The starting design is an 83-residue minibinder that lies with its β-strands against an Enterobacteriaceae protein of the "esterase-like activity of phytase" family, of which the sequence here may be a single domain. All structures and binding outcomes below are computed, not measured.

Target sequence: AVQSTLDIDAKSKKKALFTRLVSFDPASGKTAMYGYPIDSAAYSKNSDAKIGDIVALDNQHILLIEQGSDKNNRMRNLIYEVDLNKASDLSGFDKPGEYPEFDDEKTLSQRGITLAQKTQVVDLRSLGWQQEKAEGLALIDSKTLAVANDNDFGVKVAMQHPVEGKTFKDYRV

Starting design: SSVRVAEVAGHTVLFIPLDDGDGDSDIIILEAVFDPDADTLTVVVRNDDGNIFDLVIVFNPPDDDDDDGRRRIRSMTVTKRPQ

The two are predicted to dock like this:
Amino acid sequence: AVQSTLDIDAKSKKKALFTRLVSFDPASGKTAMYGYPIDSAAYSKNSDAKIGDIVALDNQHILLIEQGSDKNNRMRNLIYEVDLNKASDLSGFDKPGEYPEFDDEKTLSQRGITLAQKTQVVDLRSLGWQQEKAEGLALIDSKTLAVANDNDFGVKVAMQHPVEGKTFKDYRV
Amino acid sequence: SSVRVAEVAGHTVLFIPLDDGDGDSDIIILEAVFDPDADTLTVVVRNDDGNIFDLVIVFNPPDDDDDDGRRRIRSMTVTKRPQ
């Protein structure tokens, strides 16, 4: 049984190590779930992390913002490329006490579960973002992302892919 | 928490992450079923307290909305299952 976070400190520190992304095909109705690994070492607790926005590049590749206050109370805004090609479909992992979100890496491997692979594209702090929260992501063209924060006037940053010769639509992890 | 949807021009695959950082920890997605006749995604989630919620997300058809190529959410309903 699940207990509230206020009952026991040990249970309030029980943290999922990844979150699920849901994929669906509107034509066929097929769905899948993939595990997106959170940068756990950066946060005091994994619930401090969230996905600020997501953009699909193709059926197996996405860009997303991992956003959250780190353990030094500084805002993290990282844009990751996420490759789903080798990620396990987690459909059916719905049994309490057996959720793979709480397994360590060895246990996941023993269960045959592979999480989505991610590669950092940019840390927005390196572009001068401080405490701004990146919550908008749009692909302007094959080489250019627009990033917006949550302020009333929004700050958009258009950037080229940081890897020379690579575009956002032409990559492999 | 919010639902994020992405679509790249002409592709039929959409990704919907659930944001688990809005003050609830360890929200777990248990099921996702898409009905293409109704353009409806039903997602079952569980929170830390063991409560089960049904999220019913109705989308616009892929060709109804030309805003940046993203498939738009028409409506979303959250219902808590009785224990």

On the binder's first strand, R4, A6 and V8 follow the target strand from G52 to L57. On the third, I29 and A32 hydrogen-bond to target R20 and T31, while I28 and L30 rest against target Y99. Binder L14, F34, L41 and F59 gather around target F24, and binder R70 forms a salt bridge with target D53.

Each design is made from the best so far, called the reference, and compared with it. Residues belong to the binder unless marked as the target's.

Design 1 carries V8L, L14G and N47W, and predicted binding after these mutations is weaker. V8 had touched target A56 and L57, and L14 target F24, while N47 had no stable partner. The new complex cannot be modelled reliably, but glycine removes a hydrophobic side chain and tends to destabilize strands, which may contribute. The starting design remains the reference.

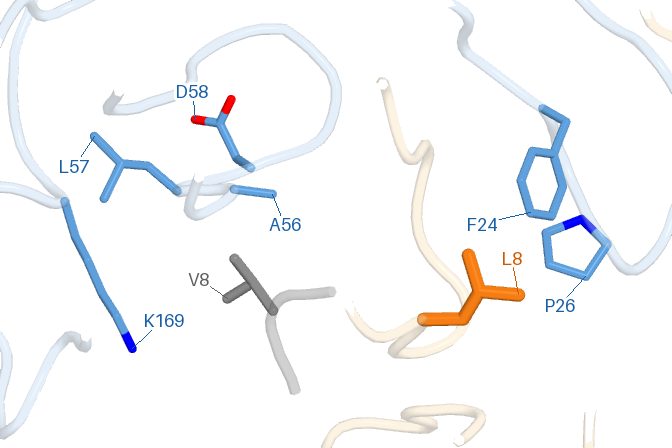
V8L is overlaid on the earlier pose near target A56, L57 and D58, with the old side chain gray, the new one orange and target residues blue. In every panel, a dashed line is a polar contact in that particular model; a bond that most other predictions lack is treated as absent in the text.

Were the binder to take on G21Y, E31R, A32N and P36N, as in design 2, the expected result would be a large loss of binding. E31R should relieve repulsion from target D94, but A32N puts a polar group where alanine lay against target V22, and P36N replaces a rigid residue beside target A27 and G29. Without a dependable pose, these costs are conjecture.

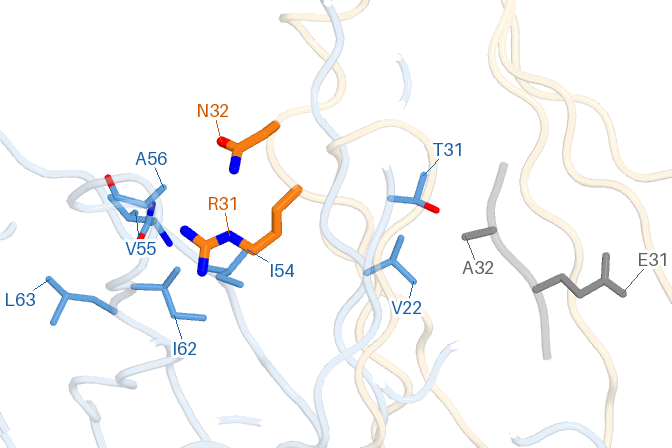
E31R and A32N are overlaid on the earlier pose, with target residues including V22 and T31.

Design 3, with P17R, G21D and R46V, is predicted to bind about as well as the reference. Valine gives up the hydrogen bond from R46 to target Y99, while R17 gains one to the backbone of target S47, and position 21 stays free. The binder shifts, bringing V13 and F15 onto target L21. Gains and losses may cancel, and the mutations are not kept.

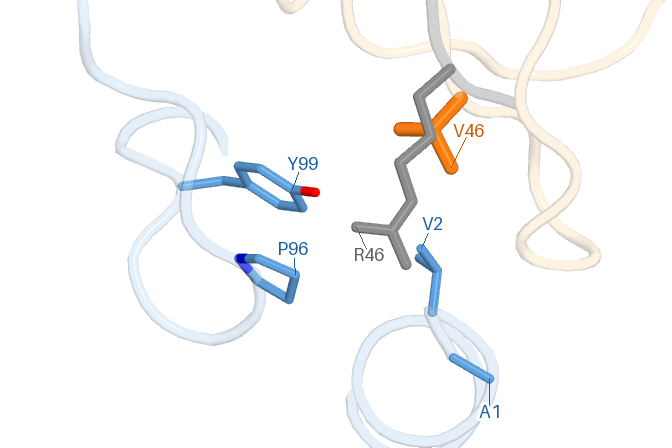
R46V is shown with target P96 and Y99.

With E7Q, I16F and P36H in place, design 4 is expected to bind far worse. E7 and I16 had only grazed the target, whereas P36 sat against target A27 and G29. Histidine may fit that turn poorly, but no trustworthy pose emerges to explain the loss.

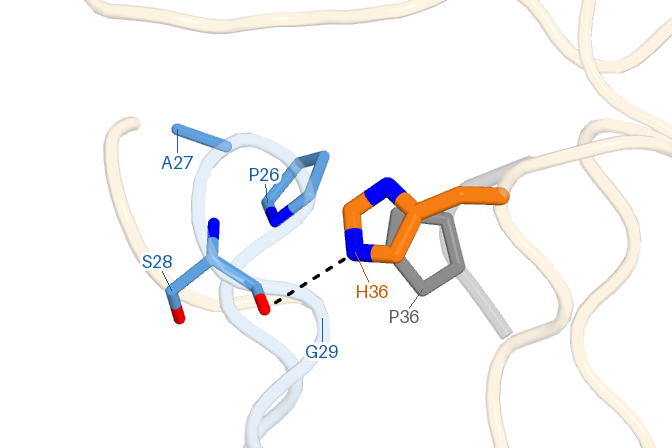
P36H is shown with target P26 through G29.

For design 5, the calculation estimates that F15M and D26L diminish binding. F15 had brushed target I54, and D26 had lain against target A16. The binder's placement is now uncertain, and these modest contacts do not reveal whether losing the ring or the charge matters more.

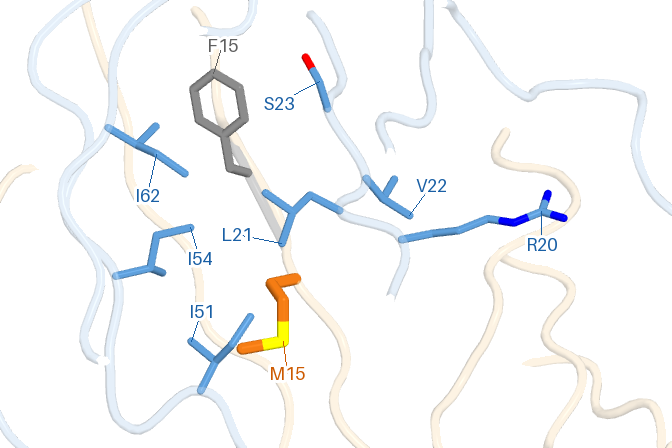
F15M is overlaid on the earlier pose near target L21, I51, I54 and I62.

With V13I, F34Y and R46I in design 6, affinity is predicted to increase. In a shifted pose, I13 lightly touches target V22 and S23, Y34 keeps a ring against target F24 and P26, and I46 meets target Y99 without arginine's hydrogen bond. Isoleucine suits strands and retains packing that valine largely lost at position 46, though no single mutation can be credited. This design becomes the reference.

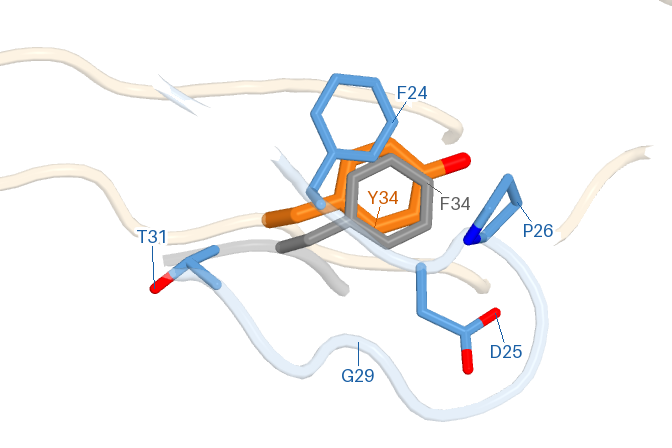
F34Y is shown with target F24, P26 and G29.

Design 7 introduces P17W, S25D and A32L, after which computed binding is much weaker. P17 and S25 had little or no contact, but A32 fitted against target V22 and bonded to the backbone of target T31. No pose is reliable, yet both asparagine and leucine at position 32 accompany large losses, suggesting room for only a small side chain.

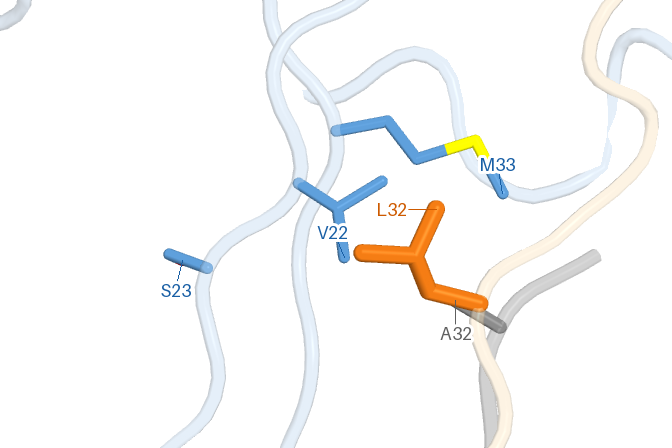
A32L is overlaid on the earlier pose near target V22, S23 and M33.

Should the binder take on S1H, H11V, I16F and G23N, as in design 8, predicted binding would hardly change. The pose moves, and V11 settles on target N59 in place of histidine's glancing contacts. The other new residues find no lasting partner. I16F is tolerated here, hinting that it was not the main liability in design 4. The reference stands.

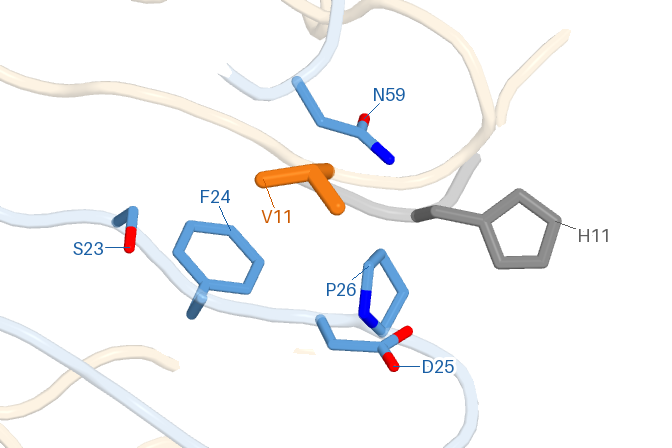
H11V is shown with target S23 through P26 and N59.

Design 9, bearing R4L and T12I, is modelled to bind the target better. R4 had hydrogen-bonded to the backbone of target G52 and E135, whereas L4 has no persistent contact. I12 skims a broader, largely hydrophobic patch than threonine did, including target L21, I62 and L84, and the binder shifts so that A9 meets target I54 and V55. The gain may come from this repositioning, and both mutations are carried forward.

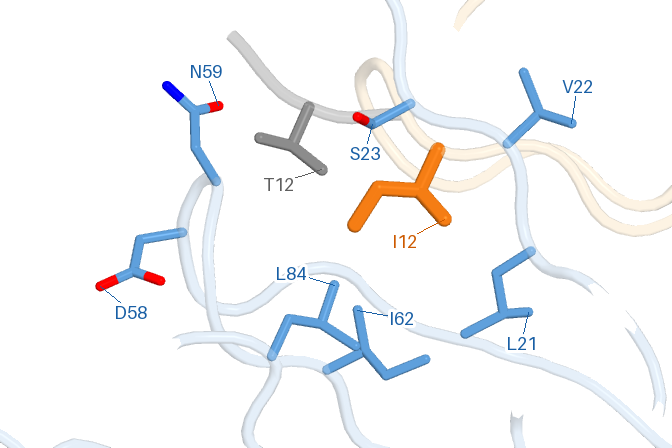
T12I is shown near target L21, I62 and L84, with the old binder overlaid on the new pose.

With I12F and I16G in place, design 10 is predicted to bind far worse. F12 lodges against target S23, A56, I62 and L84, but glycine forfeits the contact of I16 with target I51, and the pose changes. The ring may displace the strand, or glycine may loosen it. Closer packing at one position does not guarantee a better interface.

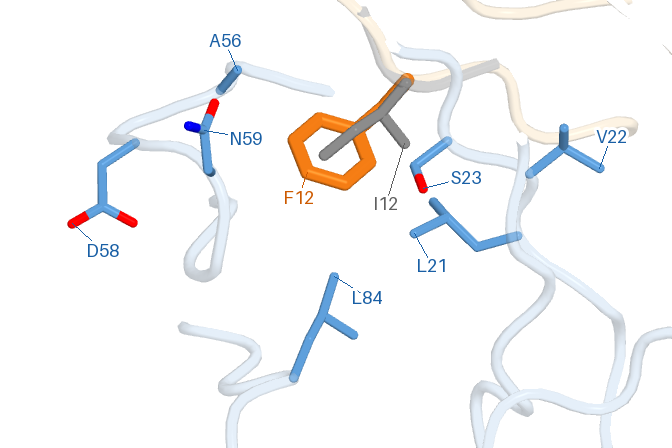
I12F is shown with target S23, A56 and L84.

In design 11, V8F, P17E, E31Q and N47D are estimated to boost binding. F8 reaches target L57 and D58, where valine had only brushed target I54. E17 lies against the oppositely charged target K50, Q31 removes a negative charge near target D94, and D47 has no steady partner. As the binder resettles, A9 leaves target I54 and V55, and L4 engages target I51, D53 and I54. Both packing and charge matching may help, and this design becomes the reference.

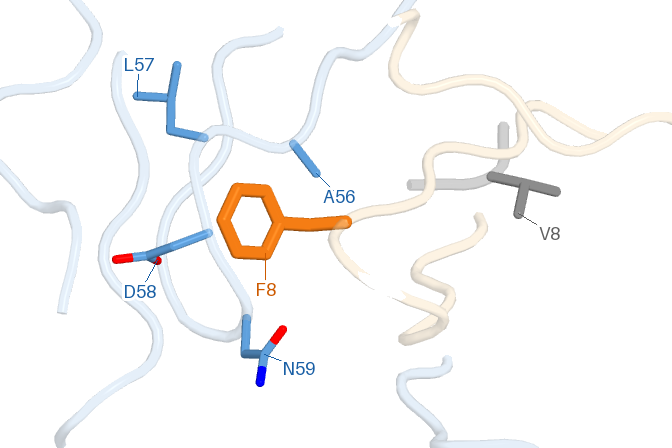
V8F is shown near target A56 through N59, with the old binder overlaid on the new pose.

Given D47E and F59Y in design 12, affinity is expected to decrease. Position 47 still makes no stable contact, and Y59 meets target F24 as phenylalanine did, so local contacts explain little. Elsewhere, H11 loses its hydrogen bond to target F24, I46 leaves target Y99 and R70 loses its salt bridge, which suggests an indirect effect.

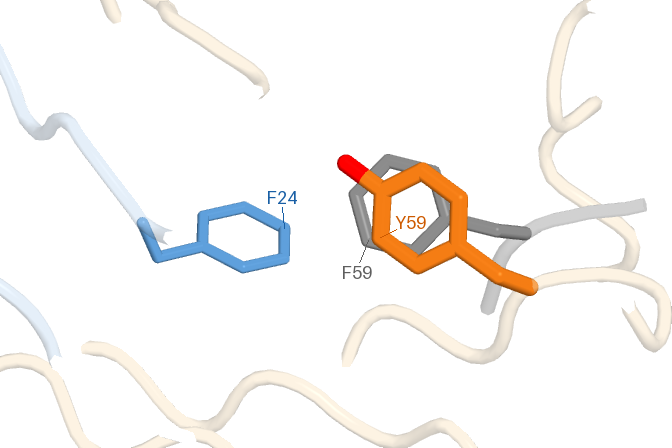
F59Y is shown with target F24.

Design 13 carries V5M, L14M and P36K, and modelled binding afterward is about the same. M5 only skims target I54, as valine did. M14 keeps the backbone pairing with target V22 but not leucine's packing, and K36 hydrogen-bonds to the backbone of target A27. That gain may offset the lost links from R70 to target D53 and L137. The reference is unchanged.

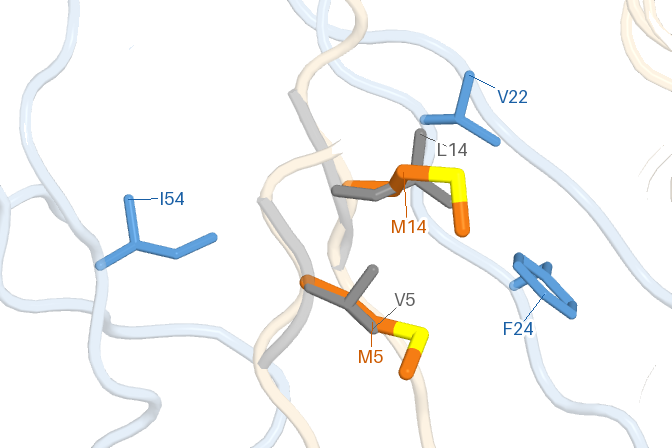
L14M and V5M are shown with target V22, F24 and I54.

Were the binder to adopt F15E and P36K, as in design 14, the predicted result would be a loss of binding. In the reference, F15 fills a hydrophobic pocket lined by target T19, L21, Y36, I51, I54, I62 and L64. Glutamate reaches only target L21 and I51 and brings a charge into nonpolar surroundings, while H11 loses its hydrogen bonds. Since P36K was tolerated in design 13, F15E is the likelier cause.

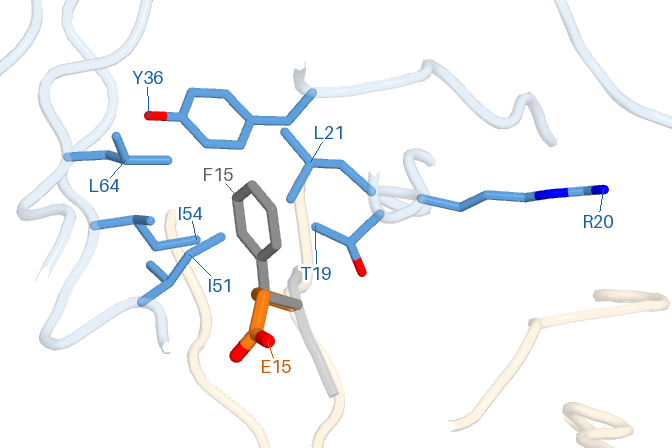
F15E is shown with target L21, Y36, I51, I54 and L64.

With L4D, E7L, G10Y and I29P in place, design 15 is computed to bind far worse. Aspartate loses leucine's contacts with target I51, D53 and I54, perhaps repelled by the acidic one. L7 finds no partner, and although Y10 bonds to target N59, A6 and F8 lose packing as the pose shifts. P29 retains its contacts with target R20, V22 and M33, so the visible damage centers on the first strand, though proline may also strain the third.

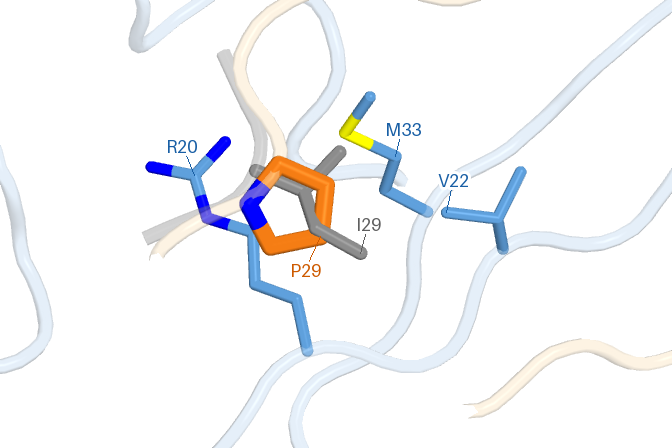
I29P is shown with target R20, V22 and M33.

For design 16, the estimate is that H11N and D24E weaken binding. H11 had hydrogen-bonded to target S23 and the backbone of target F24, whereas the smaller asparagine engages only target N59. E24 adds a salt bridge to target K50, but I46 slips off target Y99. Valine was tolerated at position 11 before histidine formed these bonds, so their loss is a plausible cost specific to this pose.

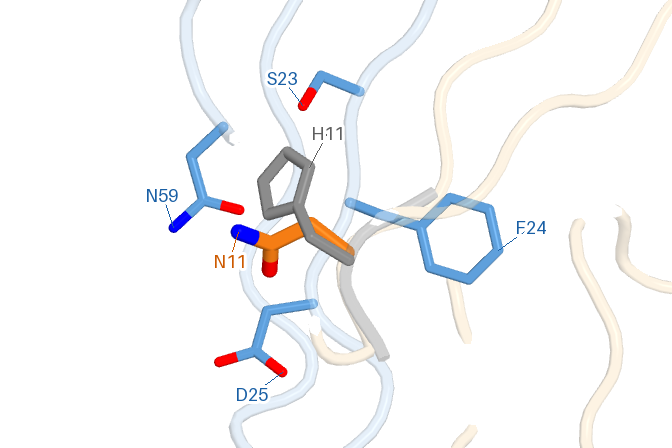
H11N is shown with target S23, F24, D25 and N59.

Given A6W, L14F and D26L in design 17, affinity is predicted to fall sharply. W6 bonds to the backbone of target I54 but loses alanine's contact with target A56, and its bulk may be what lifts L4 off target I51 and I54. F14 adds contact with target F24, while L26 trades a hydrogen bond to target S47 for packing against target A16. D26L also accompanied a loss in design 5, but is never tested alone.

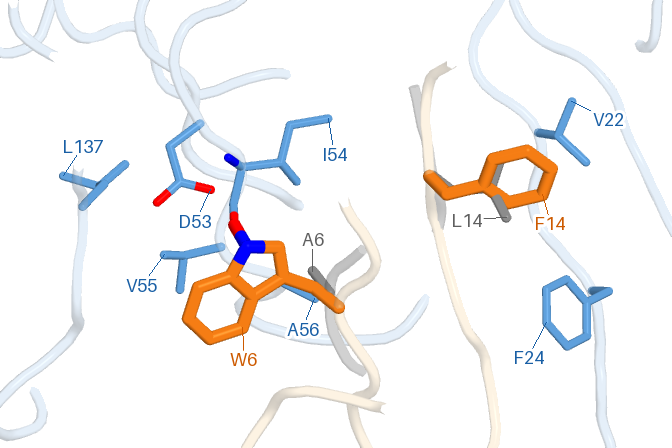
A6W and L14F are shown with target V22, F24, I54, V55 and A56.

The best design overall is design 11, which combines R4L, V8F, T12I, V13I, P17E, E31Q, F34Y, R46I and N47D. It is predicted to bind far better than the starting design, and its interface is modelled with confidence.

Final design: SSVLVAEFAGHIILFIELDDGDGDSDIIILQAVYDPDADTLTVVVIDDDGNIFDLVIVFNPPDDDDDDGRRRIRSMTVTKRPQ

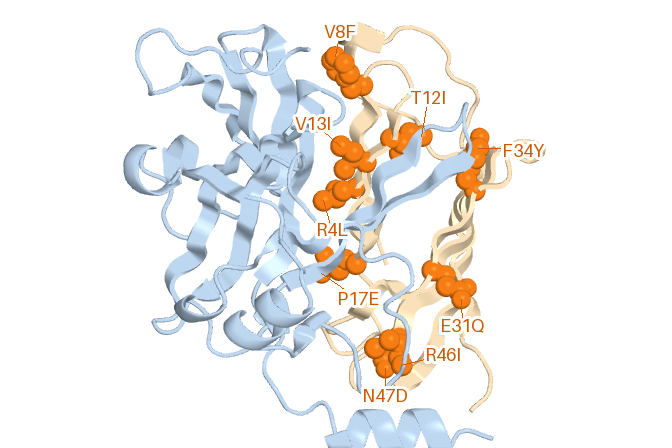
The final complex is shown with the target pale blue, the binder pale orange and side chains that differ from the start as orange spheres.

Against this target, the predictions favor a binder whose second strand pairs through the backbone of positions 12 and 14 with target F24 and V22. That strand presents a large hydrophobic residue, F15, to the pocket around target L21 and I54, and a hydrogen-bonding H11 to target S23. Alongside it, nonpolar L4, small A6 and aromatic F8 cover target I51 through D58. Y34, L41 and F59 enclose target F24, I29 and a small A32 lie on target V22, and aliphatic I28, L30 and I46 meet target Y99. Among polar residues, the favored arrangement has E17 near target K50, D26 at target S47 and a neutral Q31 near target D94.

Because the mutations come in groups, individual preferences remain inferences. The predictions argue against glycine in the second strand, acidic residues at positions 4 and 15, larger side chains at positions 6 and 32, and leucine at position 26.